Nanobody substitutions against a bacterial nucleotidyltransferase domain protein

The target was a bacterial polymerase beta nucleotidyltransferase domain-containing protein.

Target sequence: MKVEDKKNGLTDQTIKKIQKVFENNRKIESVYLYGSRAKGNYRNGSDIDLTIKNSNVSYSDILKIETELDDLMTPYTIDLSIFEKIENDQLIAHINQLDVEFYKKEGN

Starting nanobody, numbered sequentially rather than by an antibody scheme: QVQLVESGGGLVQPGGSLRLSCAASGFTISEANMTWVRQAPGKGPEWIAVIEADGSTDRTDSTKGRFTISRDNAKNTLYLQMTSLKPEDTALYYCAKGDYNRARPDYRGPGTQVTVSS

Folding the sequences together gives this model.
Amino acid sequence: MKVEDKKNGLTDQTIKKIQKVFENNRKIESVYLYGSRAKGNYRNGSDIDLTIKNSNVSYSDILKIETELDDLMTPYTIDLSIFEKIENDQLIAHINQLDVEFYKKEGN
Amino acid sequence: QVQLVESGGGLVQPGGSLRLSCAASGFTISEANMTWVRQAPGKGPEWIAVIEADGSTDRTDSTKGRFTISRDNAKNTLYLQMTSLKPEDTALYYCAKGDYNRARPDYRGPGTQVTVSS
Repeated sequence: MKVEDKKNGLTDQTIKKIQKVFENNRKIESVYLYGSRAKGNYRNGSDIDLTIKNSNVSYSDILKIETELDDLMTPYTIDLSIFEKIENDQLIAHINQLDVEFYKKEGN
Repeated sequence: QVQLVESGGGLVQPGGSLRLSCAASGFTISEANMTWVRQAPGKGPEWIAVIEADGSTDRTDSTKGRFTISRDNAKNTLYLQMTSLKPEDTALYYCAKGDYNRARPDYRGPGTQVTVSS
């Protein structure tokens, strides 16, 4: 399921701004939305919980990407993680079950 | 319990150098991603440098290569070597222990003040 096709409380312009940050980083293959915005029980101030999947990114890479996301000056806290490094089995299952694709690299 | 205690800050003239230390306890520093972060008055936090568990390092472009992160695993201590200091480097500097699956850190220290002024 694509993020544009799920009620998440974000405007299309906010989604596009965030997606552009990922597009500009050639290491990122895909990003998934999880948490309350993916479940549909978000509040106006809810975080945007994102996880990078199937990508060869390092911890330093996500620090740089999170800086670029903060520079967008959105009213949201954007929490970025690396999916393959998550050890909480319940969270892994939640992300896979919801399967809300926020970004996928074109041409792959 | 995880604790991080920074030291080595102070007043320094432009062009000077400082070495910040971060003494870690409650975990093994070589098994964590460790960062230095700074926060200037009225600004948000800015990460400066990272050393990952595997020993690889990276740093923010904004400091133009003037700051170098390192660690001494035997002393469980993180370092930031700062050179060619400028007034815009004035900030509270703190170390942070990274969550290996997220950019947001698990723990940070109280910080050490660096003031660059003539």

Every structure and every effect on binding described here came from computation, not from an experiment.

1. The binder substitutions N33→D, N101→T and D106→E together were predicted to weaken binding. In the starting nanobody, N33 in CDR1 rested against target Y59. N101 in CDR3 lay against target K85 and I86 and made a backbone hydrogen bond with target I82, while binder D106 had no steady contact. The variant could not be placed reliably on the target, so its contacts could not show which change hurt. The starting design remained the parent sequence.

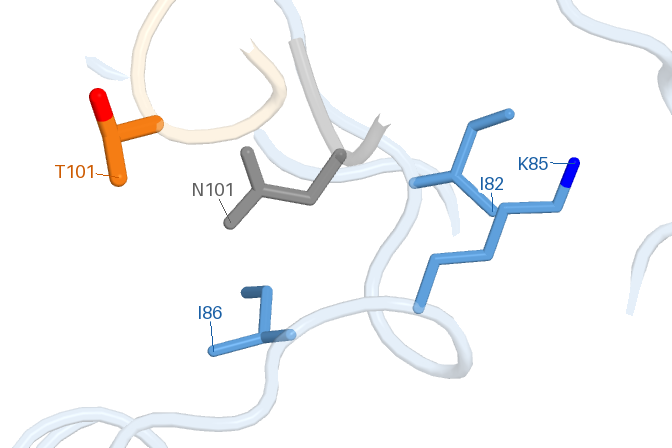
N101→T laid onto the earlier pose, with the old side chain gray, the new one orange and target I82, K85 and I86 blue. Throughout, dashed lines are the polar contacts of just the one model drawn; the text counts only contacts that most of the models share.

2. Combining N33→D and N101→T with P105→F made the nanobody more likely to bind, by the model, and this became the parent sequence. P105 had lacked a steady partner, whereas F105 met target L63, a natural pairing of an aromatic ring with a hydrophobic helix residue. D33 stayed against target Y59, but T101 only brushed the target, without the backbone bond to its I82. Elsewhere, binder E52 traded its contact with target Y59 for hydrogen bonds to target S58 and S60, binder Y100 reached target Y59, and binder D58 let go of target S60. The comparison with variant 1 pointed to gaining F105, keeping D106, or both.

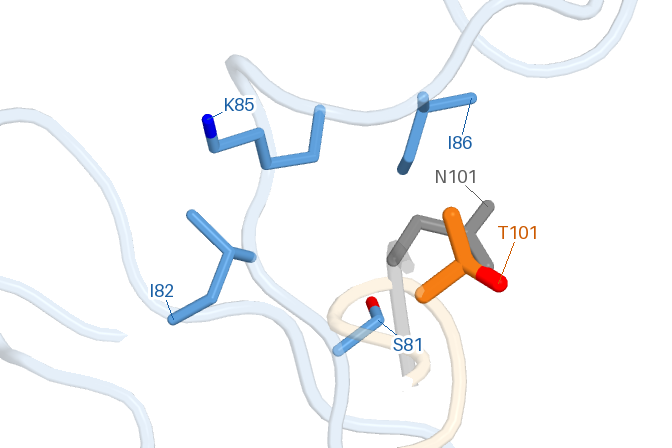
N101→T beside target S81, I82, K85 and I86.

3. E31→S in CDR1 and D54→N in CDR2 were predicted to strengthen binding, and both were carried forward. Neither position held a steady contact with the target before or after, so the contacts did not explain the gain. Removing two negative charges may have altered longer-range electrostatics or the shapes the loops preferred.

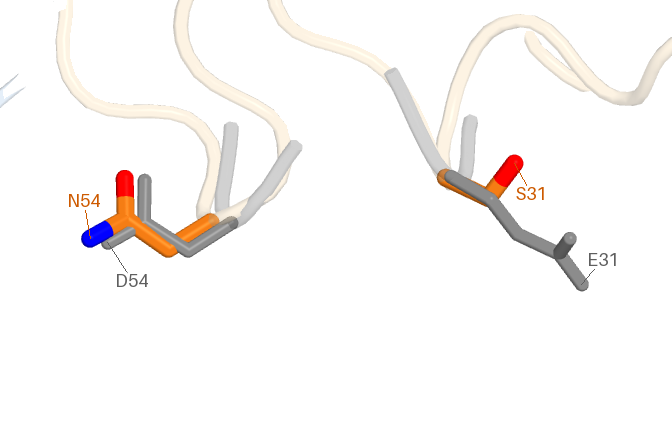
E31→S and D54→N, with no target residue close enough to be drawn.

4. With Y100→F and R104→S, predicted binding weakened sharply. In the parent sequence, Y100 sat among target Y59, I62, I82 and K85 and now supplied the backbone hydrogen bond to I82, while R104 only grazed target Y59 and E66. The variant gave up a hydroxyl and a long, positively charged side chain at once. It produced no trustworthy complex, and the two losses could not be separated here.

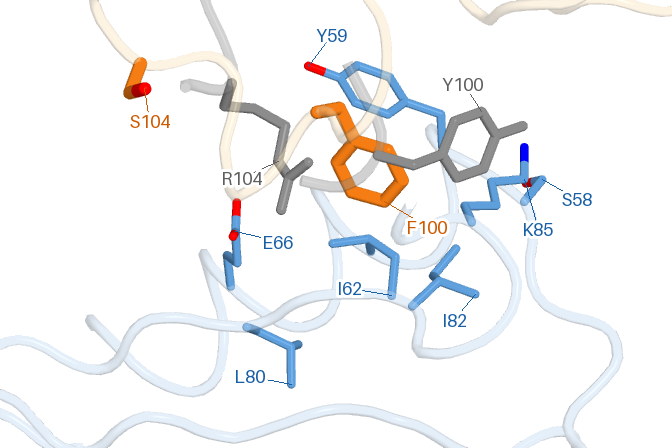
Y100→F and R104→S with target S58, Y59, I62, E66, L80, I82 and K85.

5. T35→F, V50→W and T101→Y left the nanobody far less likely to bind, by the model. Binder V50 had fitted against target S60 and L63. T35 had lightly touched target Y59 and L63, as T101 had target L80, S81 and K85. Three small side chains became bulky aromatics, so crowding was a reasonable inference, though there was no dependable pose in which to check it.

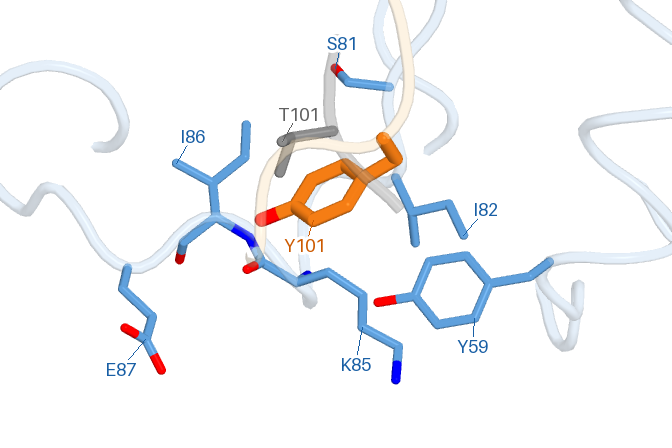
T101→Y among target Y59, S81, I82, K85, I86 and E87.

6. The combination of D99→A, T101→N and R104→G was predicted to weaken binding greatly. All three CDR3 residues had made only marginal contacts: D99 with target Y59, T101 around target S81 and K85, and R104 with target Y59 and E66. Such light contacts hardly accounted for the loss of a reliable pose. A change in loop shape was possible, particularly with a flexible glycine in place of arginine.

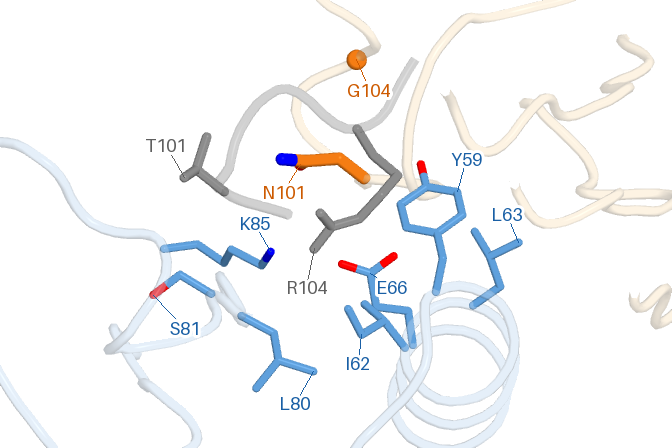
T101→N and R104→G laid onto the earlier pose, with target Y59, I62, L63, E66, L80, S81 and K85.

7. On its own, D99→N was predicted to strengthen binding, and it joined the parent sequence. The aspartate had only skimmed target Y59, whereas N99 made a hydrogen bond to it involving the backbone. Asparagine has nearly the same size and shape as aspartate but no charge, so the neutral amide may have let this stretch of CDR3 settle more comfortably against the target helix.

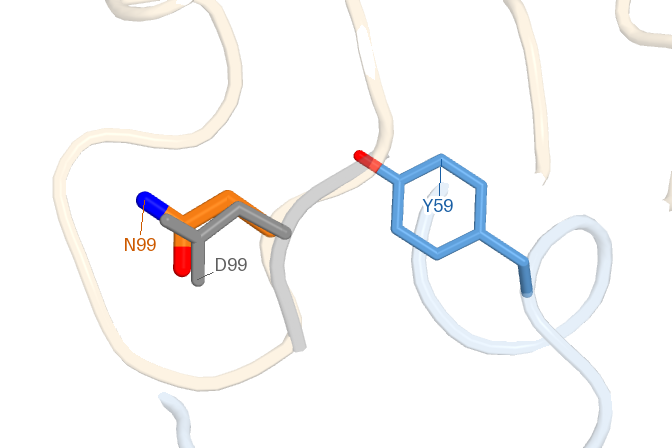
D99→N next to target Y59.

8. A variant carrying E52→F, T101→Q and R104→I was much less likely to bind, by the model. In the updated parent sequence, E52 hydrogen-bonded to target S58 and the backbone of S60, and T101 leaned on target K85. R104 was by now heavily engaged: it lay along target Y59, L63 and E66, formed a salt bridge with E66 and hydrogen-bonded to the backbone of target L80. Phenylalanine and isoleucine side chains could supply none of those polar bonds, which may be why no convincing pose emerged.

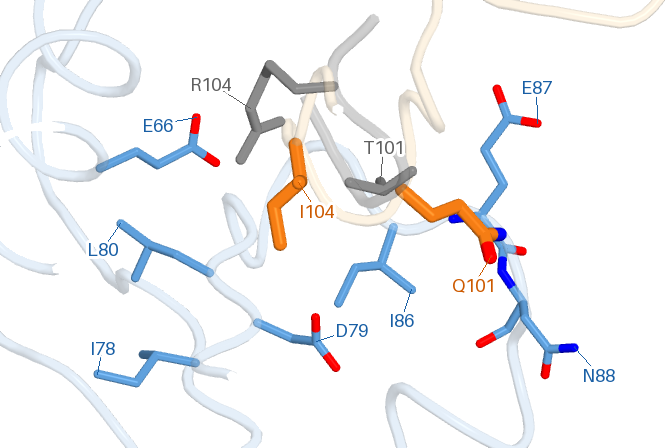
R104→I and T101→Q with target E66, I78, D79, L80, I86, E87 and N88.

9. Pairing V50→W with R102→K caused a large drop in predicted binding. V50 had nestled against target S60 and L63, and R102 had formed a salt bridge with target D49 while resting on target D79. The variant's placement was uncertain. Tryptophan may have been too large beside the helix, and lysine kept the charge without arginine's broad, flat guanidinium group, but either change could have been responsible.

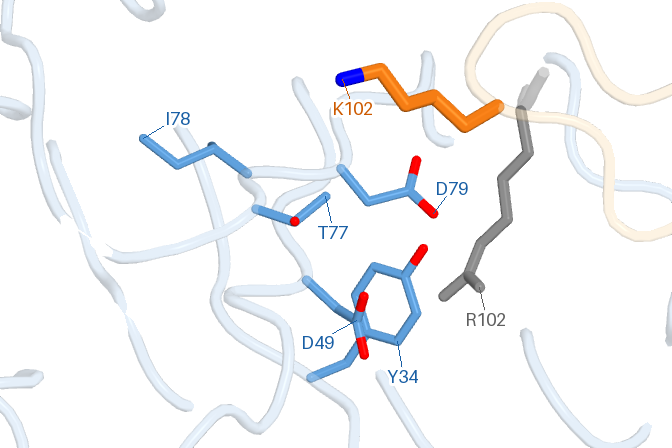
R102→K near target Y34, D49, T77, I78 and D79.

10. Y100→H was predicted to weaken binding severely. Tyrosine had contacted target Y59, I62, I82 and K85, with a backbone bond to I82. In a shifted pose, histidine instead made a backbone hydrogen bond to target Y59, bonded to target D79 and touched target S81. Binder W47 lost its contact with target K64, and binder N99 and R104 lost theirs with target Y59. The smaller, more polar ring apparently could not hold tyrosine's partly hydrophobic site.

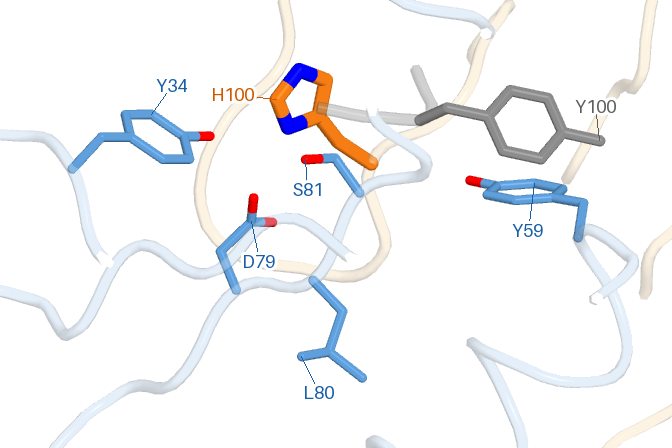
Y100→H with the old binder laid onto the new pose, showing target Y34, Y59, D79, L80 and S81.

11. After T35→E, G98→P and R104→T, the model rated binding far less likely and found no well-defined complex. T35 had sat at the edge of target Y59 and L63, and G98 just within reach of Y59, while R104 had bonded to target E66 and L80. A charge near hydrophobic residues, a constrained backbone and the missing arginine were all plausible costs, and none was isolated.

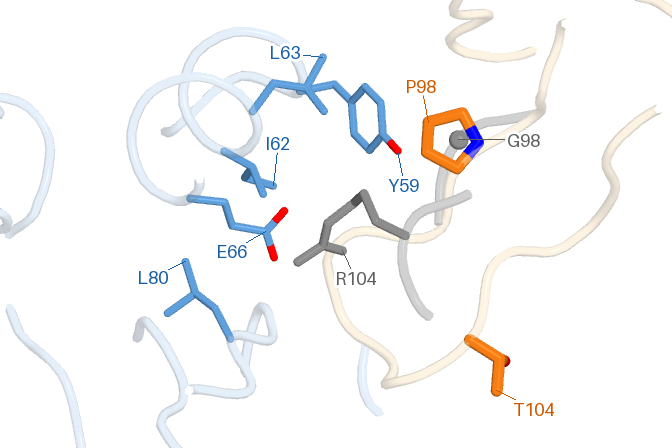
R104→T and G98→P laid onto the earlier pose, with target Y59, I62, L63, E66 and L80.

12. The single substitution N99→V greatly weakened predicted binding. N99 had provided a backbone hydrogen bond to target Y59, and the valine variant had no reliable placement. Since asparagine also outperformed aspartate, this position seemed to favor a neutral polar side chain. Valine's branching close to the backbone may also have distorted the loop.

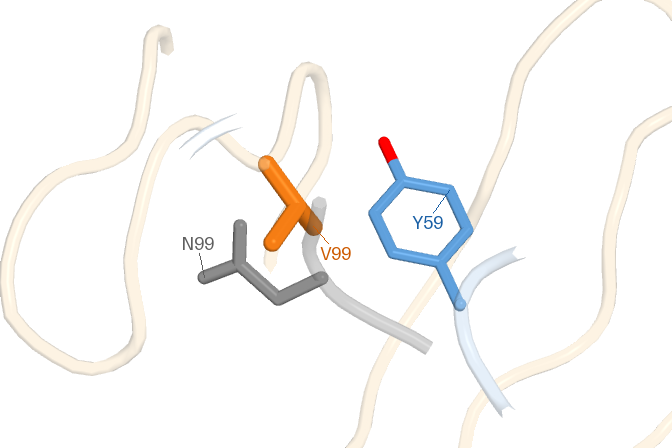
N99→V beside target Y59.

13. R104→S alone made binding much less likely, by the model, with no credible pose. Serine was too short to reproduce arginine's contacts along target Y59, L63 and E66, and it had no charge to pair with E66. The bond to the backbone of target L80 was presumably out of reach too. This isolated R104 as important in the parent sequence.

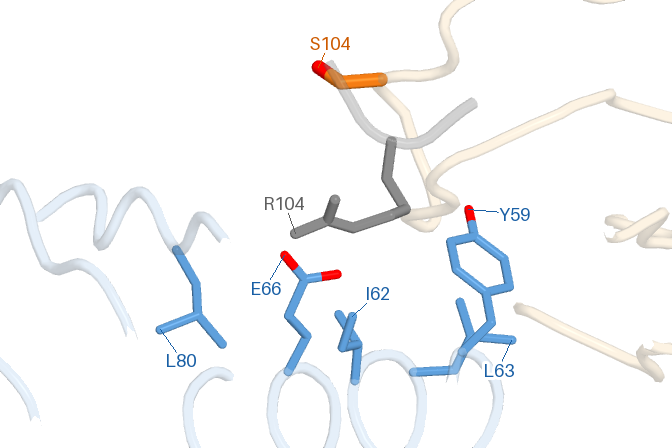
R104→S laid onto the earlier pose, with target Y59, I62, L63, E66 and L80.

14. With R104→F, binding was predicted to weaken drastically. Phenylalanine offered bulk that might have suited target Y59 and L63, but it could not replace the salt bridge to target E66 or the hydrogen bond to target L80. The model could not settle on a complex. Taken with the serine result, this suggested that the site needed charge and hydrogen-bond donors as well as reach.

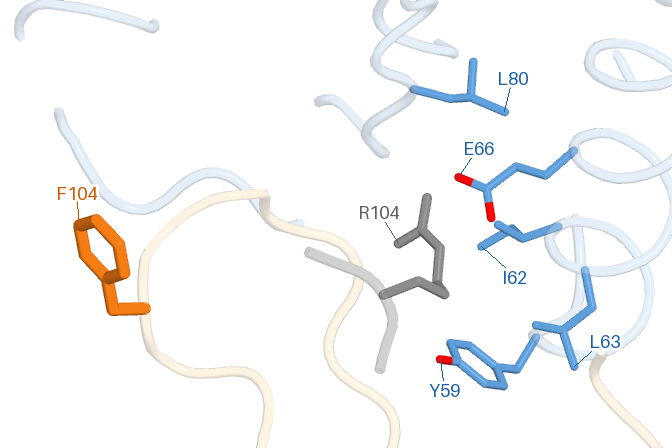
R104→F laid onto the earlier pose, among target Y59, I62, L63, E66 and L80.

15. Y100→L gave a nanobody far less likely to bind, by the model. Leucine was hydrophobic but lacked the long, flat ring that had spanned target Y59, I62, I82 and K85, and no dependable new contacts could be assigned. Hydrophobicity alone appeared to be insufficient at this position.

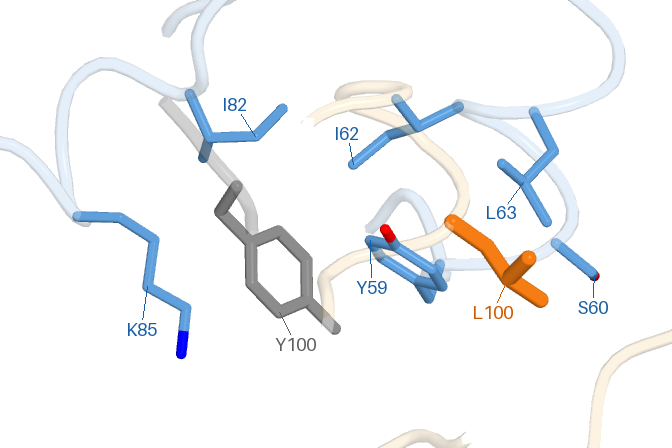
Y100→L laid onto the earlier pose, with target Y59, S60, I62, L63, I82 and K85.

16. Y100→F by itself was predicted to weaken binding, though less than histidine or leucine had. The pose moved: F100 lost the backbone bond to target I82, made one to target Y59, and lay against target S81, I86 and L91. Binder D33 and K97 gained salt bridges with target K85 and E87 respectively, and binder V50 reached target Y59. However, binder N99 lost its bond to Y59, and binder R104 came away from target Y59 and L63. A six-membered aromatic ring seemed to do part of tyrosine's job, with the hydroxyl perhaps helping to set its position.

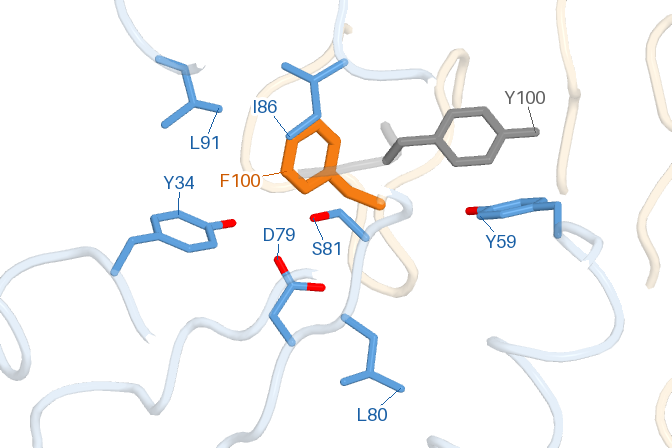
Y100→F with the old binder laid onto the new pose, showing target Y34, Y59, D79, L80, S81, I86 and L91.

17. T101→N, a return to the starting residue, sharply weakened predicted binding and left the pose unresolved. T101 had merely rested on target K85, which did not explain so large an effect. Asparagine had made the backbone bond to target I82 in the starting design, but binder Y100 had since taken that role. Threonine may therefore have suited the rearranged loop better.

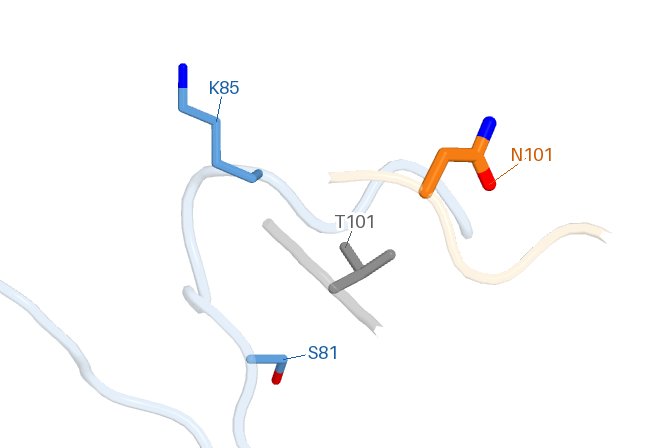
T101→N laid onto the earlier pose, beside target S81 and K85.

18. Together, N99→A, T101→N and R104→S made binding far less likely, by the model. They replaced the residues that had bonded to target Y59, touched target K85 and paired with target E66, and no reliable complex remained. The substitutions at binder positions 101 and 104 had each been very costly alone, so this said little about alanine at 99.

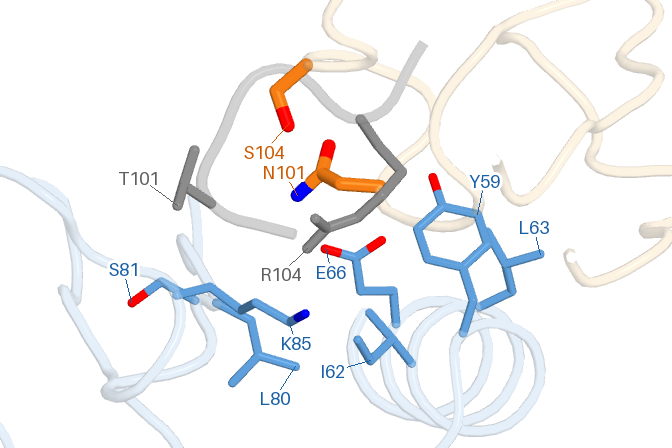
R104→S and T101→N laid onto the earlier pose, with target Y59, I62, L63, E66, L80, S81 and K85.

19. D58→Y with Y100→L was predicted to weaken binding greatly, and the variant could not be positioned with confidence. Tyrosine could not keep the salt bridge from binder D58 to target K64, while leucine removed the ring beside target Y59, I62, I82 and K85. Because Y100→L had already caused a large loss alone, the cost of D58→Y stayed unknown.

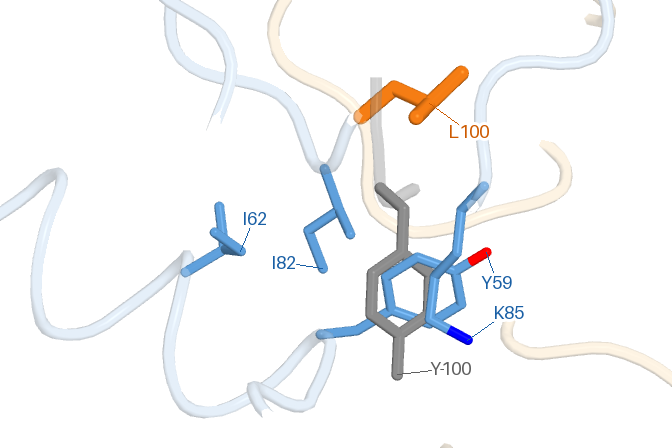
Y100→L with target Y59, I62, I82 and K85.

The best design overall was variant 7, which carried E31→S, N33→D, D54→N, D99→N, N101→T and P105→F. By the model, it was far more likely to bind than the starting nanobody, although confidence in its predicted interface was only moderate.

Final sequence: QVQLVESGGGLVQPGGSLRLSCAASGFTISSADMTWVRQAPGKGPEWIAVIEANGSTDRTDSTKGRFTISRDNAKNTLYLQMTSLKPEDTALYYCAKGNYTRARFDYRGPGTQVTVSS

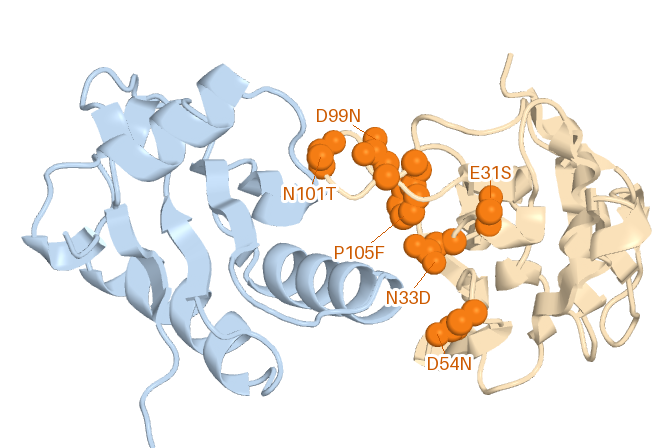
The whole final complex, with the target pale blue, the binder pale orange and the side chains that differ from the start as orange spheres.

The predictions favored a binder whose CDR3 bridged the target's helical face, around Y59, I62, L63 and E66, and its strand at D79 to I82. Single substitutions gave the clearest evidence. Binder position 100 preferred tyrosine, wedged between helix and strand, and position 104 preferred arginine, with the length to lie along the helix and the charge to pair with target E66. Neutral asparagine at 99 and, in this loop, threonine at 101 also beat the alternatives tested alone.

The rest of the modelled interface matched the target's chemistry, though these positions were not tested individually. Hydrophobic binder residues W47, V50 and F105 gathered around target L63, W47 also hydrogen-bonded to target T67, and binder D33 lay against target Y59. Binder E52 bonded to target S58 and S60, while binder D58 and R102 paired with target K64 and D49 respectively.

The predictions argued against replacing binder Y100, even with phenylalanine, against a short or hydrophobic residue at 104, and against valine at 99. More tentatively, since those changes came in groups, they disfavored bulky aromatics at the small binder positions 35, 50 and 101.